# A minibinder for the C-terminal domain of a rosid AMP-binding enzyme

The binder covers a surface that runs from a short proline-rich strand of the target, across the face of a helix bearing both arginines and nonpolar side chains, to the C-terminal tail. The target is an AMP-binding enzyme C-terminal domain-containing protein from rosids, and the sequence used may be just one domain of it. All structures and outcomes here come from computer prediction, with nothing measured at the bench.

Target sequence: MQVPPAELEHLLHTNPEIDDVAVVPYPDEEAGQIPMAFVVRKPGSNITAAQVMEFVAEQVSPYKKIRRVSFINSIPKSPSGKILRRELVAYALSNGSSKL

Starting binder, 83 residues: MPRAMRMFLEDLMEIHFSEVFDEYLRETPEPNADDFMRVLEEEWERLFVSNLSSELVKRWAREYFREVRDELERLFLRELRAQ

Modelled complex:
């Protein structure tokens, strides 16, 4: 599945319950990799993983769907402000059950 | 190695190279291809290989790095010139 992370990130940033987001590849036995979102909730938000996935699913074609969500306190960034996606992938691999 | 695993490793390496390159140039006044490739491989081991679920999958990730090593070194030199 080849969905650019930026498209999904831009979409998620339009959600008023979301403070920050990063999308990374996560391994999948059939697709090779699927989009996974790391979401920082706005203070006071109770948005759930299911609600995040539904928000995206309503607005994209089926192959662009976010299929895994994790909530974190902040998105790791370089000194220049770029998302450090490899740290998020490492976190996902260490905490998740990989199907590969 | 399964096609699914290779596709994931390809996407992961694109991210990995880009982020290591940026950090390396920021921290290294006199960049060196041999030194960069050492750092790239060490970080690949630390962040990804160490977190994979089985020795077979770890072996595939290491094989992938070896397969693309020369290409990555050439990419480093090209990207360094573009600075």
């Amino acid at each position: 599945m080849q969905v650019p992370p930026a498209e999904l990130e831009h979409l998620l940033h339009t959600n008023p319950e979301i403070d920050d987001v990063a999308v990374v590849p996560y391994p999948d036995e059939e697709a090779g990799q699927i989009p996974m979102a790391f979401v920082v909730r706005k203070p006071g938000s109770n948005i759930t993983a299911a609600q995040v996935m539904e928000f995206v699913a309503e607005q994209v074609s089926p192959y662009k769907k976010i299929r895994r969500v994790s909530f974190i306190n902040s998105i790791p960034k370089s000194p220049s402000g770029k998302i450090l996606r490899r740290e998020l992938v490492a976190y996902a691999l260490s905490n998740g059950s990989s199907k590969l | 190695m399964p096609r699914a695993m290779r596709m994931f490793l390809e996407d992961l390496m694109e991210i990995h190279f880009s982020e290591v390159f940026d950090e390396y140039l920021r921290e290294t006044p006199e960049p060196n291809a041999d030194d960069f490739m050492r750092v790239l491989e060490e970080e690949w081991e630390r962040l990804f290989v160490s977190n994979l679920s089985s020795e077979l999958v770890k072996r595939w990730a290491r094989e992938y790095f070896r397969e693309v090593r020369d290409e990555l070194e050439r990419l480093f030199l090209r990207e360094l010139r573009a600075q």

At the start, the binder's first helix lies across target Pro25 to Pro27, Gln33, Arg85 and Arg86. Its second helix meets target Arg86, Val89, Ala90, Leu93 and Ser94. Each candidate is made from, and compared with, the parent, meaning the leading design at that point.

## Candidate 1: V57Y

V57Y, in the binder's third helix, is predicted to leave binding about the same. Valine only grazes target Leu100, whereas tyrosine rests against it and hydrogen-bonds to the backbone of target Lys99. These contacts involve the very end of the target chain, which may be too mobile to reward them here. The starting design remains the parent.

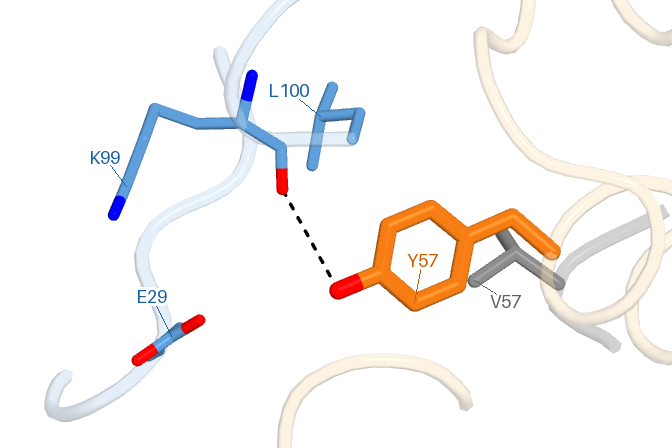
V57Y near target Glu29, Lys99 and Leu100, with the old side chain in gray, the new one in orange and target residues in blue. The close-ups each come from a single predicted structure, whose polar contacts are dashed; a bond that most other predictions lack is treated as absent in the text.

## Candidate 2: E19D

The calculation strongly disfavors E19D, in the first helix. Binder Glu19 lies against target Leu84 and Arg86, hydrogen-bonds to the backbone of Arg85 and Arg86, and forms a salt bridge with Arg86. With aspartate, the model cannot place the binder reliably. The charge is unchanged, so the likely problem is reach: one methylene shorter, the side chain may fall short of those backbone amides. Glu19 stays.

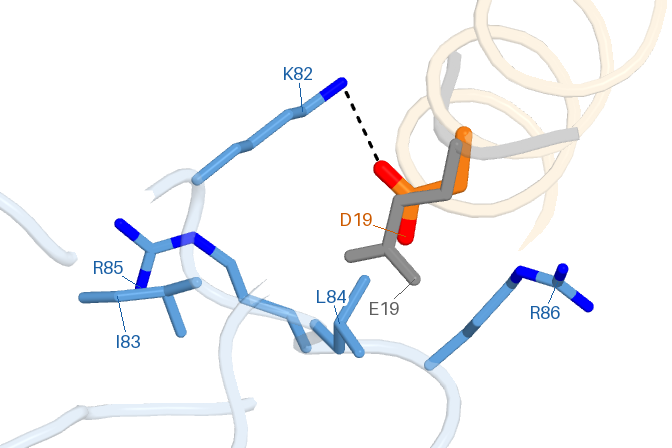
E19D beside target Lys82, Ile83, Leu84, Arg85 and Arg86.

## Candidate 3: L47F

L47F, in the second helix, has little effect on expected affinity. Leucine touches target Arg86 and Ala90, while phenylalanine keeps Arg86 and trades Ala90 for Glu87. Binder His16 gains a hydrogen bond to target Arg86, and binder Arg46 no longer sits close to that like charge. Gains and losses apparently balance, and the swap is not kept.

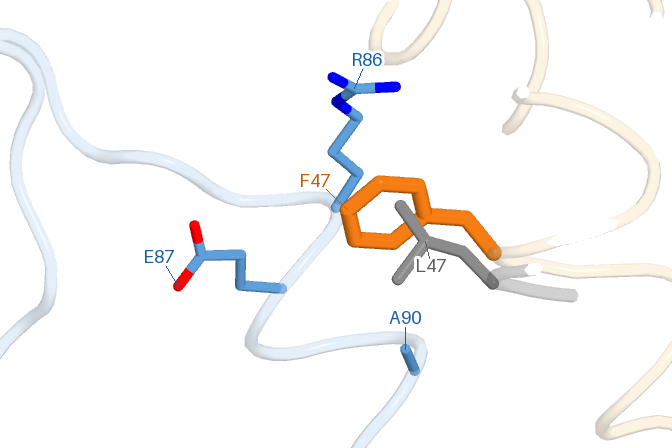
L47F with target Arg86, Glu87 and Ala90.

## Candidate 4: F48Q

With F48Q, also in the second helix, the binder is far less likely to bind, by the model. Binder Phe48 covers target Val89, Ala90 and part of Arg86, and the glutamine variant yields no dependable docked arrangement. A flexible polar amide is probably a poor substitute for a ring on this largely nonpolar patch. The parent is unchanged.

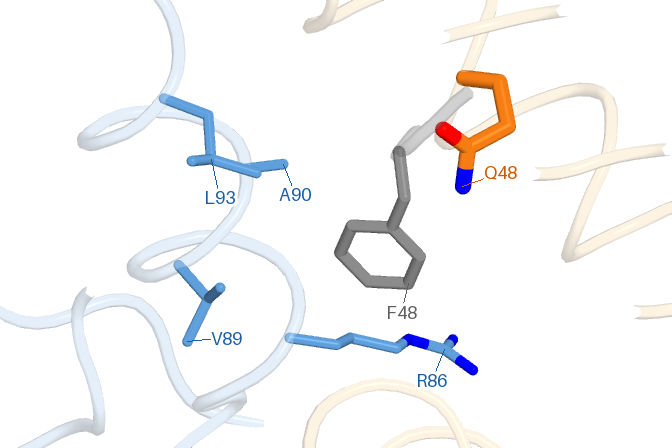
F48Q facing target Arg86, Val89, Ala90 and Leu93.

## Candidate 5: E43W/L47F

E43W/L47F is predicted to impair binding severely. In the parent's second helix, Glu43 forms a salt bridge with target Arg86, and Leu47 touches Arg86 and Ala90. The variant's placement is too uncertain to read contacts from. Since L47F alone is neutral, suspicion falls on the bulky, uncharged Trp43, or on crowding between two rings a helical turn apart. Neither swap is retained.

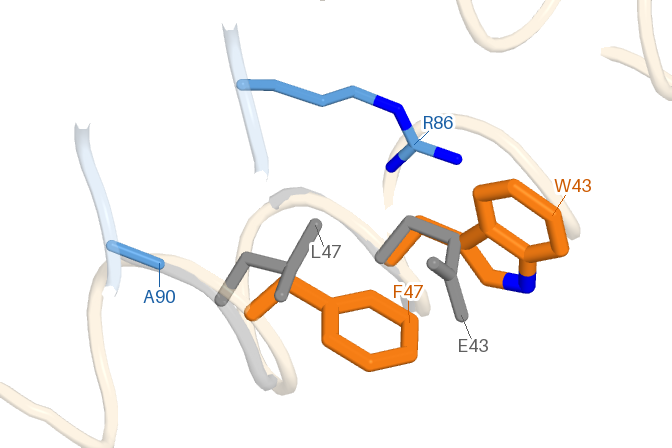
E43W/L47F, laid onto the earlier design's pose, with target Arg86 and Ala90.

## Candidate 6: L47W

L47W is expected to give a much weaker binder. Like phenylalanine at this position, tryptophan contacts target Arg86 and Glu87 and leaves Ala90. This time binder Phe8 also loses target Gln33, although binder Arg46 again moves clear of target Arg86. The larger indole may disturb how the binder sits, but such similar local contacts do not explain the size of the drop. Leu47 stays.

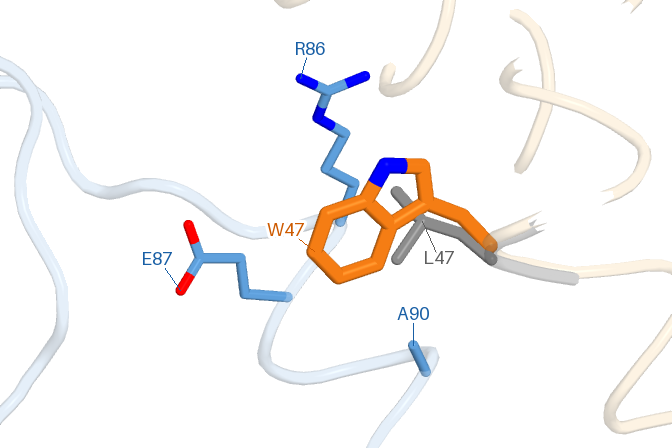
L47W against target Arg86, Glu87 and Ala90.

## Candidate 7: A4G

A4G, near the start of the first helix, is favored by the calculation. Alanine touches target Glu29, while glycine merely brushes target Gly32. No substantial contact is gained, so the reason is unclear. Removing the methyl group may let this end of the helix settle more comfortably beside the target loop. The A4G design becomes the parent.

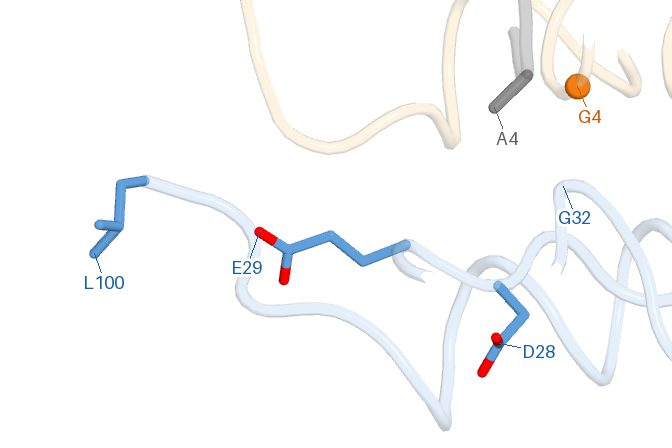
A4G with target Asp28, Glu29, Gly32 and Leu100.

## Candidate 8: L52Q

L52Q, in the loop after the second helix, is expected to reduce affinity sharply. Leucine nestles against target Leu93, whereas glutamine makes only a glancing contact with target Gly96. The losses spread: binder Phe48 leaves target Arg86 and Val89, and binder Asn51 leaves Leu93. This suggests that the nonpolar Leu52 helps seat the neighboring helix. The swap is dropped.

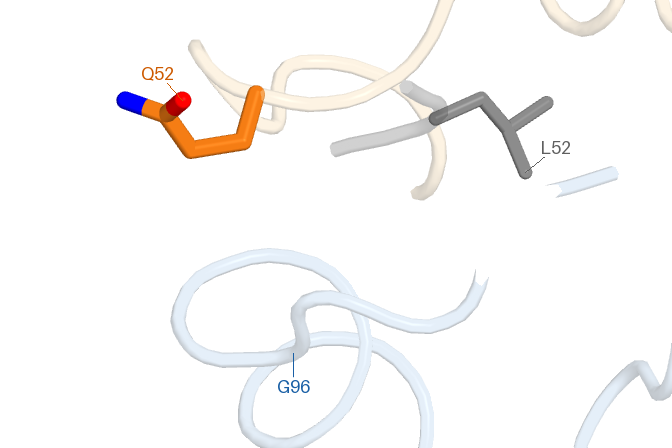
L52Q near target Gly96, with the old binder laid onto the new pose.

## Candidate 9: E43K/F48M

The model rates E43K/F48M as much less likely to bind. Lys43 replaces the salt bridge to target Arg86 with a faint contact between like charges. Met48 finds no lasting partner, where phenylalanine had target Arg86 and Val89. Binder Ile15 and Glu23 also lose Arg86, and Asn51 replaces Leu47 against target Ala90. Either swap could be responsible, and both are discarded.

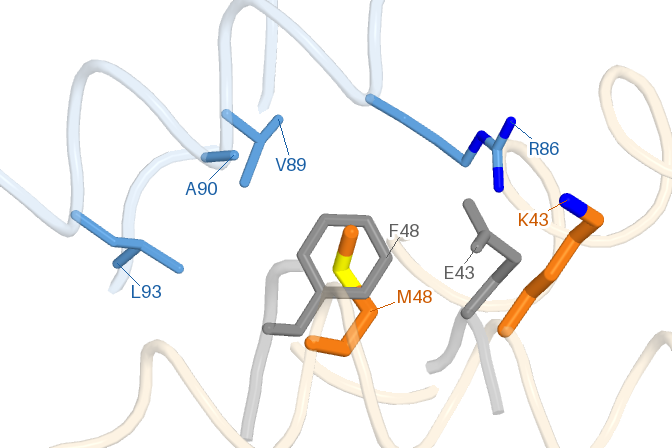
E43K/F48M with target Arg86, Val89, Ala90 and Leu93.

## Candidate 10: S53P

The calculation is essentially indifferent to S53P, in the binder's loop. Serine skims target Ser98 and Leu100, while proline sits more fully against Ser98. Binder Asp11 also picks up target Gln2. The loop seems to accommodate a rigid residue without profiting from it, so Ser53 remains.

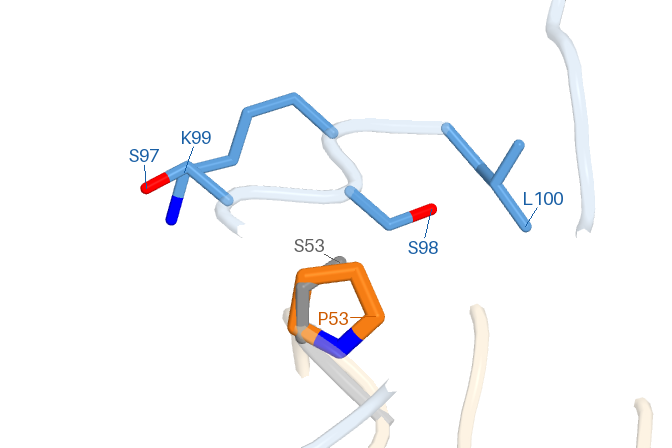
S53P alongside target Ser97, Ser98, Lys99 and Leu100.

## Candidate 11: D11E/F48L

A large loss of binding is predicted for D11E/F48L. In the first helix, Glu11 touches target Pro25 and Gln33 but lacks aspartate's hydrogen bond to Gln33. Leu48 fails to hold target Arg86 and Val89. Binder Leu47 loses target Ala90, Asn51 shifts from target Ser94 to Ala90, and His16 gains a hydrogen bond to Arg86. The disengagement at position 48 resembles that with methionine, but the two swaps cannot be separated. Neither is carried forward.

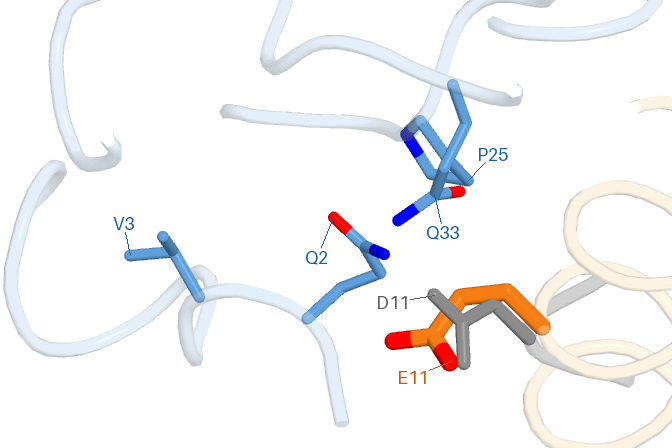
D11E with target Gln2, Val3, Pro25 and Gln33.

## Candidate 12: F48H

F48H is heavily disfavored by the calculation. Histidine keeps contact with target Arg86 but loses Val89, and a new contact between binder Asp11 and target Gln2 does not compensate. Aromatic character alone appears insufficient: the smaller, more polar imidazole probably cannot cover the nonpolar helix face as phenylalanine does. The parent keeps Phe48.

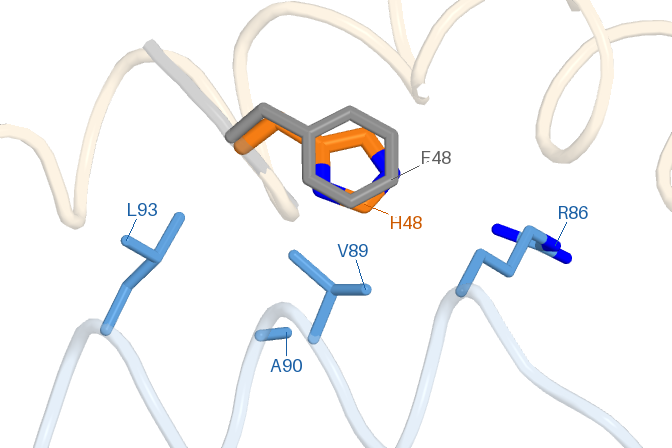
F48H opposite target Arg86, Val89, Ala90 and Leu93.

## Candidate 13: M5F

M5F, in the first helix, is expected to enhance affinity. Met5 touches target Leu100 in the starting design but has no consistent partner in the current parent. Phenylalanine lies against target Pro27, which binder Phe8 also contacts. Aromatic rings associate well with proline rings, so this plausibly extends the nonpolar patch. The new parent carries A4G/M5F.

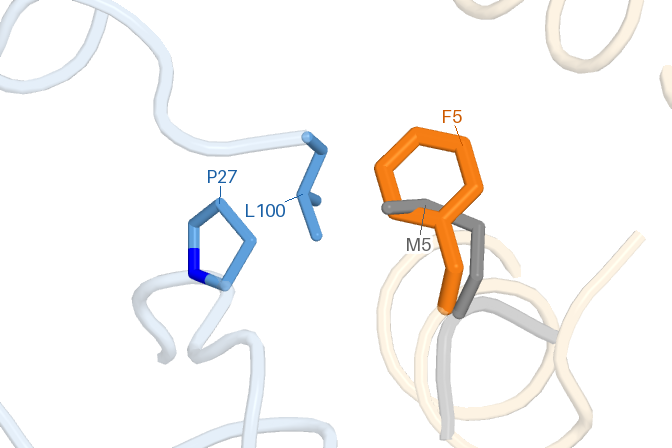
M5F with target Pro27 and Leu100.

## Candidate 14: E43D/F48Y

E43D/F48Y is about as likely to bind as the parent, by the model. Asp43 preserves the salt bridge to target Arg86. In this parent Phe48 touches target Arg86, Val89, Ala90 and Leu93, and tyrosine retains Val89 and Leu93. Binder Leu47 loses Arg86. Keeping an acid and a six-membered aromatic ring seems sufficient, at least in combination, but the pair is not adopted.

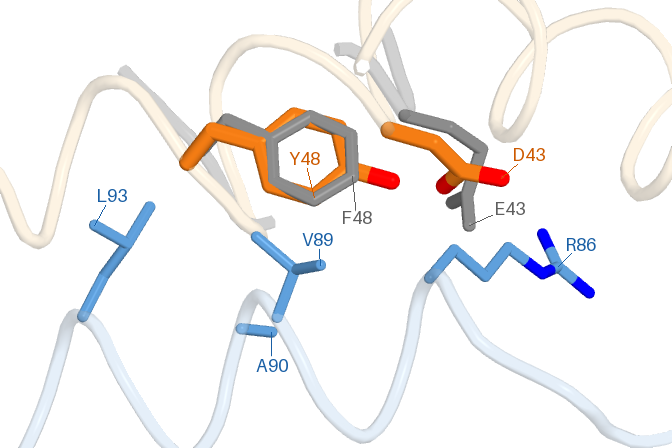
E43D/F48Y beside target Arg86, Val89, Ala90 and Leu93.

## Candidate 15: D11N/V57Y

D11N/V57Y is predicted to improve binding. Asn11 keeps the hydrogen bonds that aspartate makes to target Gln2 and Gln33 in this parent, and adds contact with target Pro25. Tyr57 reaches target Leu100, which valine does not reliably touch. Binder Leu52 moves from target Leu93 to Leu100, and binder Ser53 and Ser54 form backbone-to-backbone hydrogen bonds with Leu100.

A neutral amide may suit the proline's surroundings, and the target's tail appears more firmly held. However, V57Y alone is neutral on the starting design and D11N is not tested alone, so the gain belongs to the pair. The parent now carries A4G/M5F/D11N/V57Y.

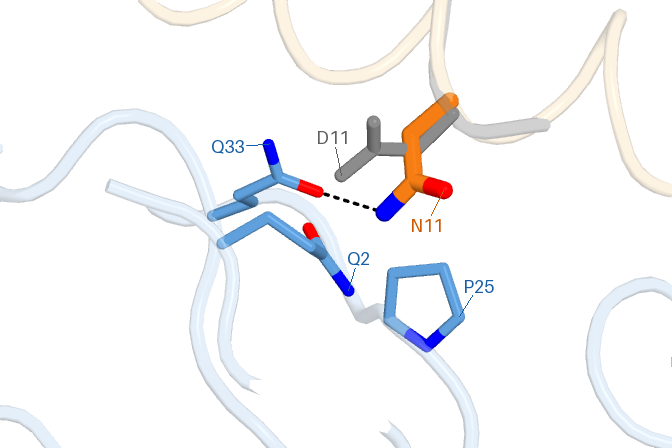
D11N among target Gln2, Pro25 and Gln33.

## Candidate 16: V20E

Expected affinity hardly moves with V20E, in the first helix. Glutamate keeps valine's contact with target Arg86 and adds a salt bridge to it. Binder His16 also engages Arg86, and Ser53 hydrogen-bonds to the backbone of target Lys99, but binder Glu43 loses its own bridge to Arg86. The arginine seems simply to exchange one acidic partner for another. Val20 stays.

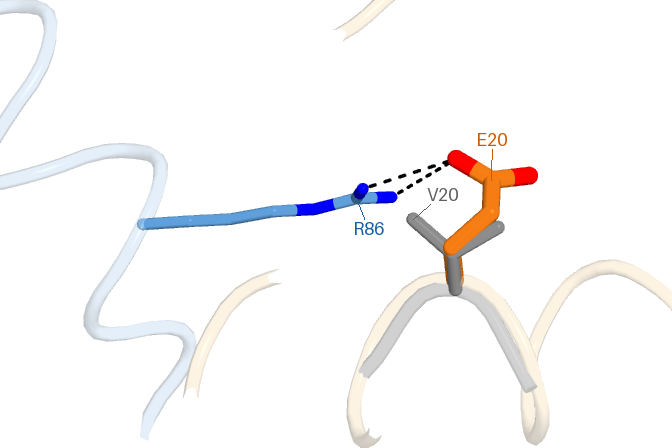
V20E next to target Arg86.

## Candidate 17: S54Q

S54Q, in the binder's loop, is expected to be neither a stronger nor a weaker binder. Ser54 makes a backbone-to-backbone hydrogen bond with target Leu100. Glutamine instead leans on target Lys99 and hydrogen-bonds to its backbone. One hold on the tail apparently replaces another, and the parent stands.

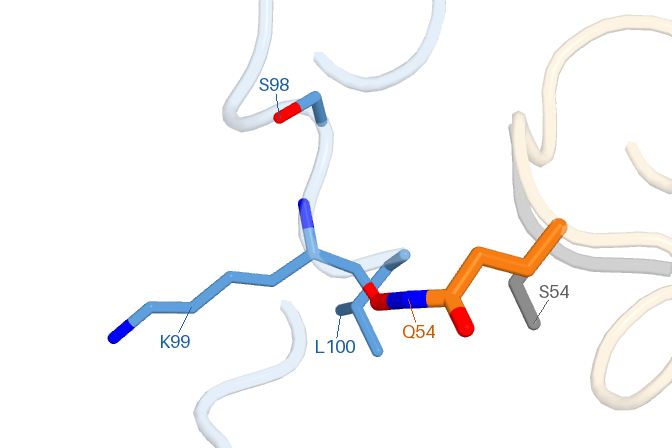
S54Q near target Ser98, Lys99 and Leu100.

## The resulting design

The best design overall carries A4G/M5F/D11N/V57Y. The calculation favors it over the starting binder by a wide margin, and its interface is modelled with confidence.

Final binder: MPRGFRMFLENLMEIHFSEVFDEYLRETPEPNADDFMRVLEEEWERLFVSNLSSELYKRWAREYFREVRDELERLFLRELRAQ

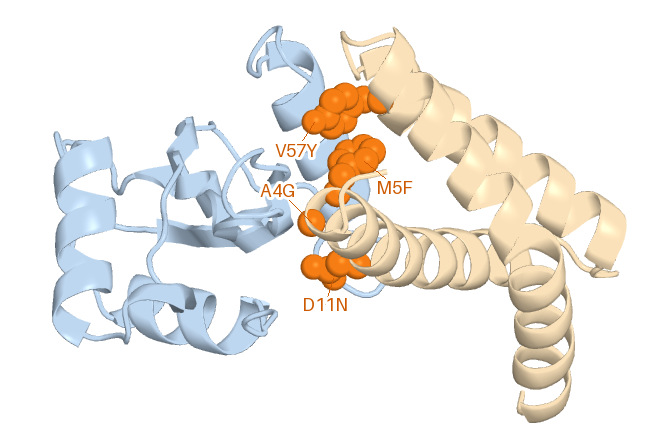
The whole final complex, with the target in pale blue, the binder in pale orange and side chains that differ from the start as orange spheres.

## What this target wants from a binder

The predictions favor acidic side chains around target Arg86, supplied by binder Glu19, Glu23 and Glu43. Position 19 needs glutamate's length, probably to reach the backbone of target Arg85 and Arg86. Position 43 accepts aspartate alongside F48Y, while the pairs containing lysine or tryptophan there fare badly. An extra acid at position 20 adds no predicted benefit.

Over target Val89, Ala90 and Leu93, the model prefers phenylalanine at binder position 48, with tyrosine tolerated alongside E43D. Glutamine and histidine are best avoided, and methionine and leucine appear only in strongly disfavored pairs. Position 47 takes leucine or phenylalanine but not tryptophan, and position 52 suits nonpolar leucine far better than glutamine.

Along target Pro25 to Pro27, the favored arrangement has binder Phe5 and Phe8 against the strand, glycine at position 4, and a short polar residue at position 11 hydrogen-bonding to target Gln2 and Gln33. Asn11 is favored together with Tyr57, in a design whose loop holds target Leu100. Single swaps at positions 53, 54 and 57 that add or exchange contacts with the target's tail bring no clear predicted gain.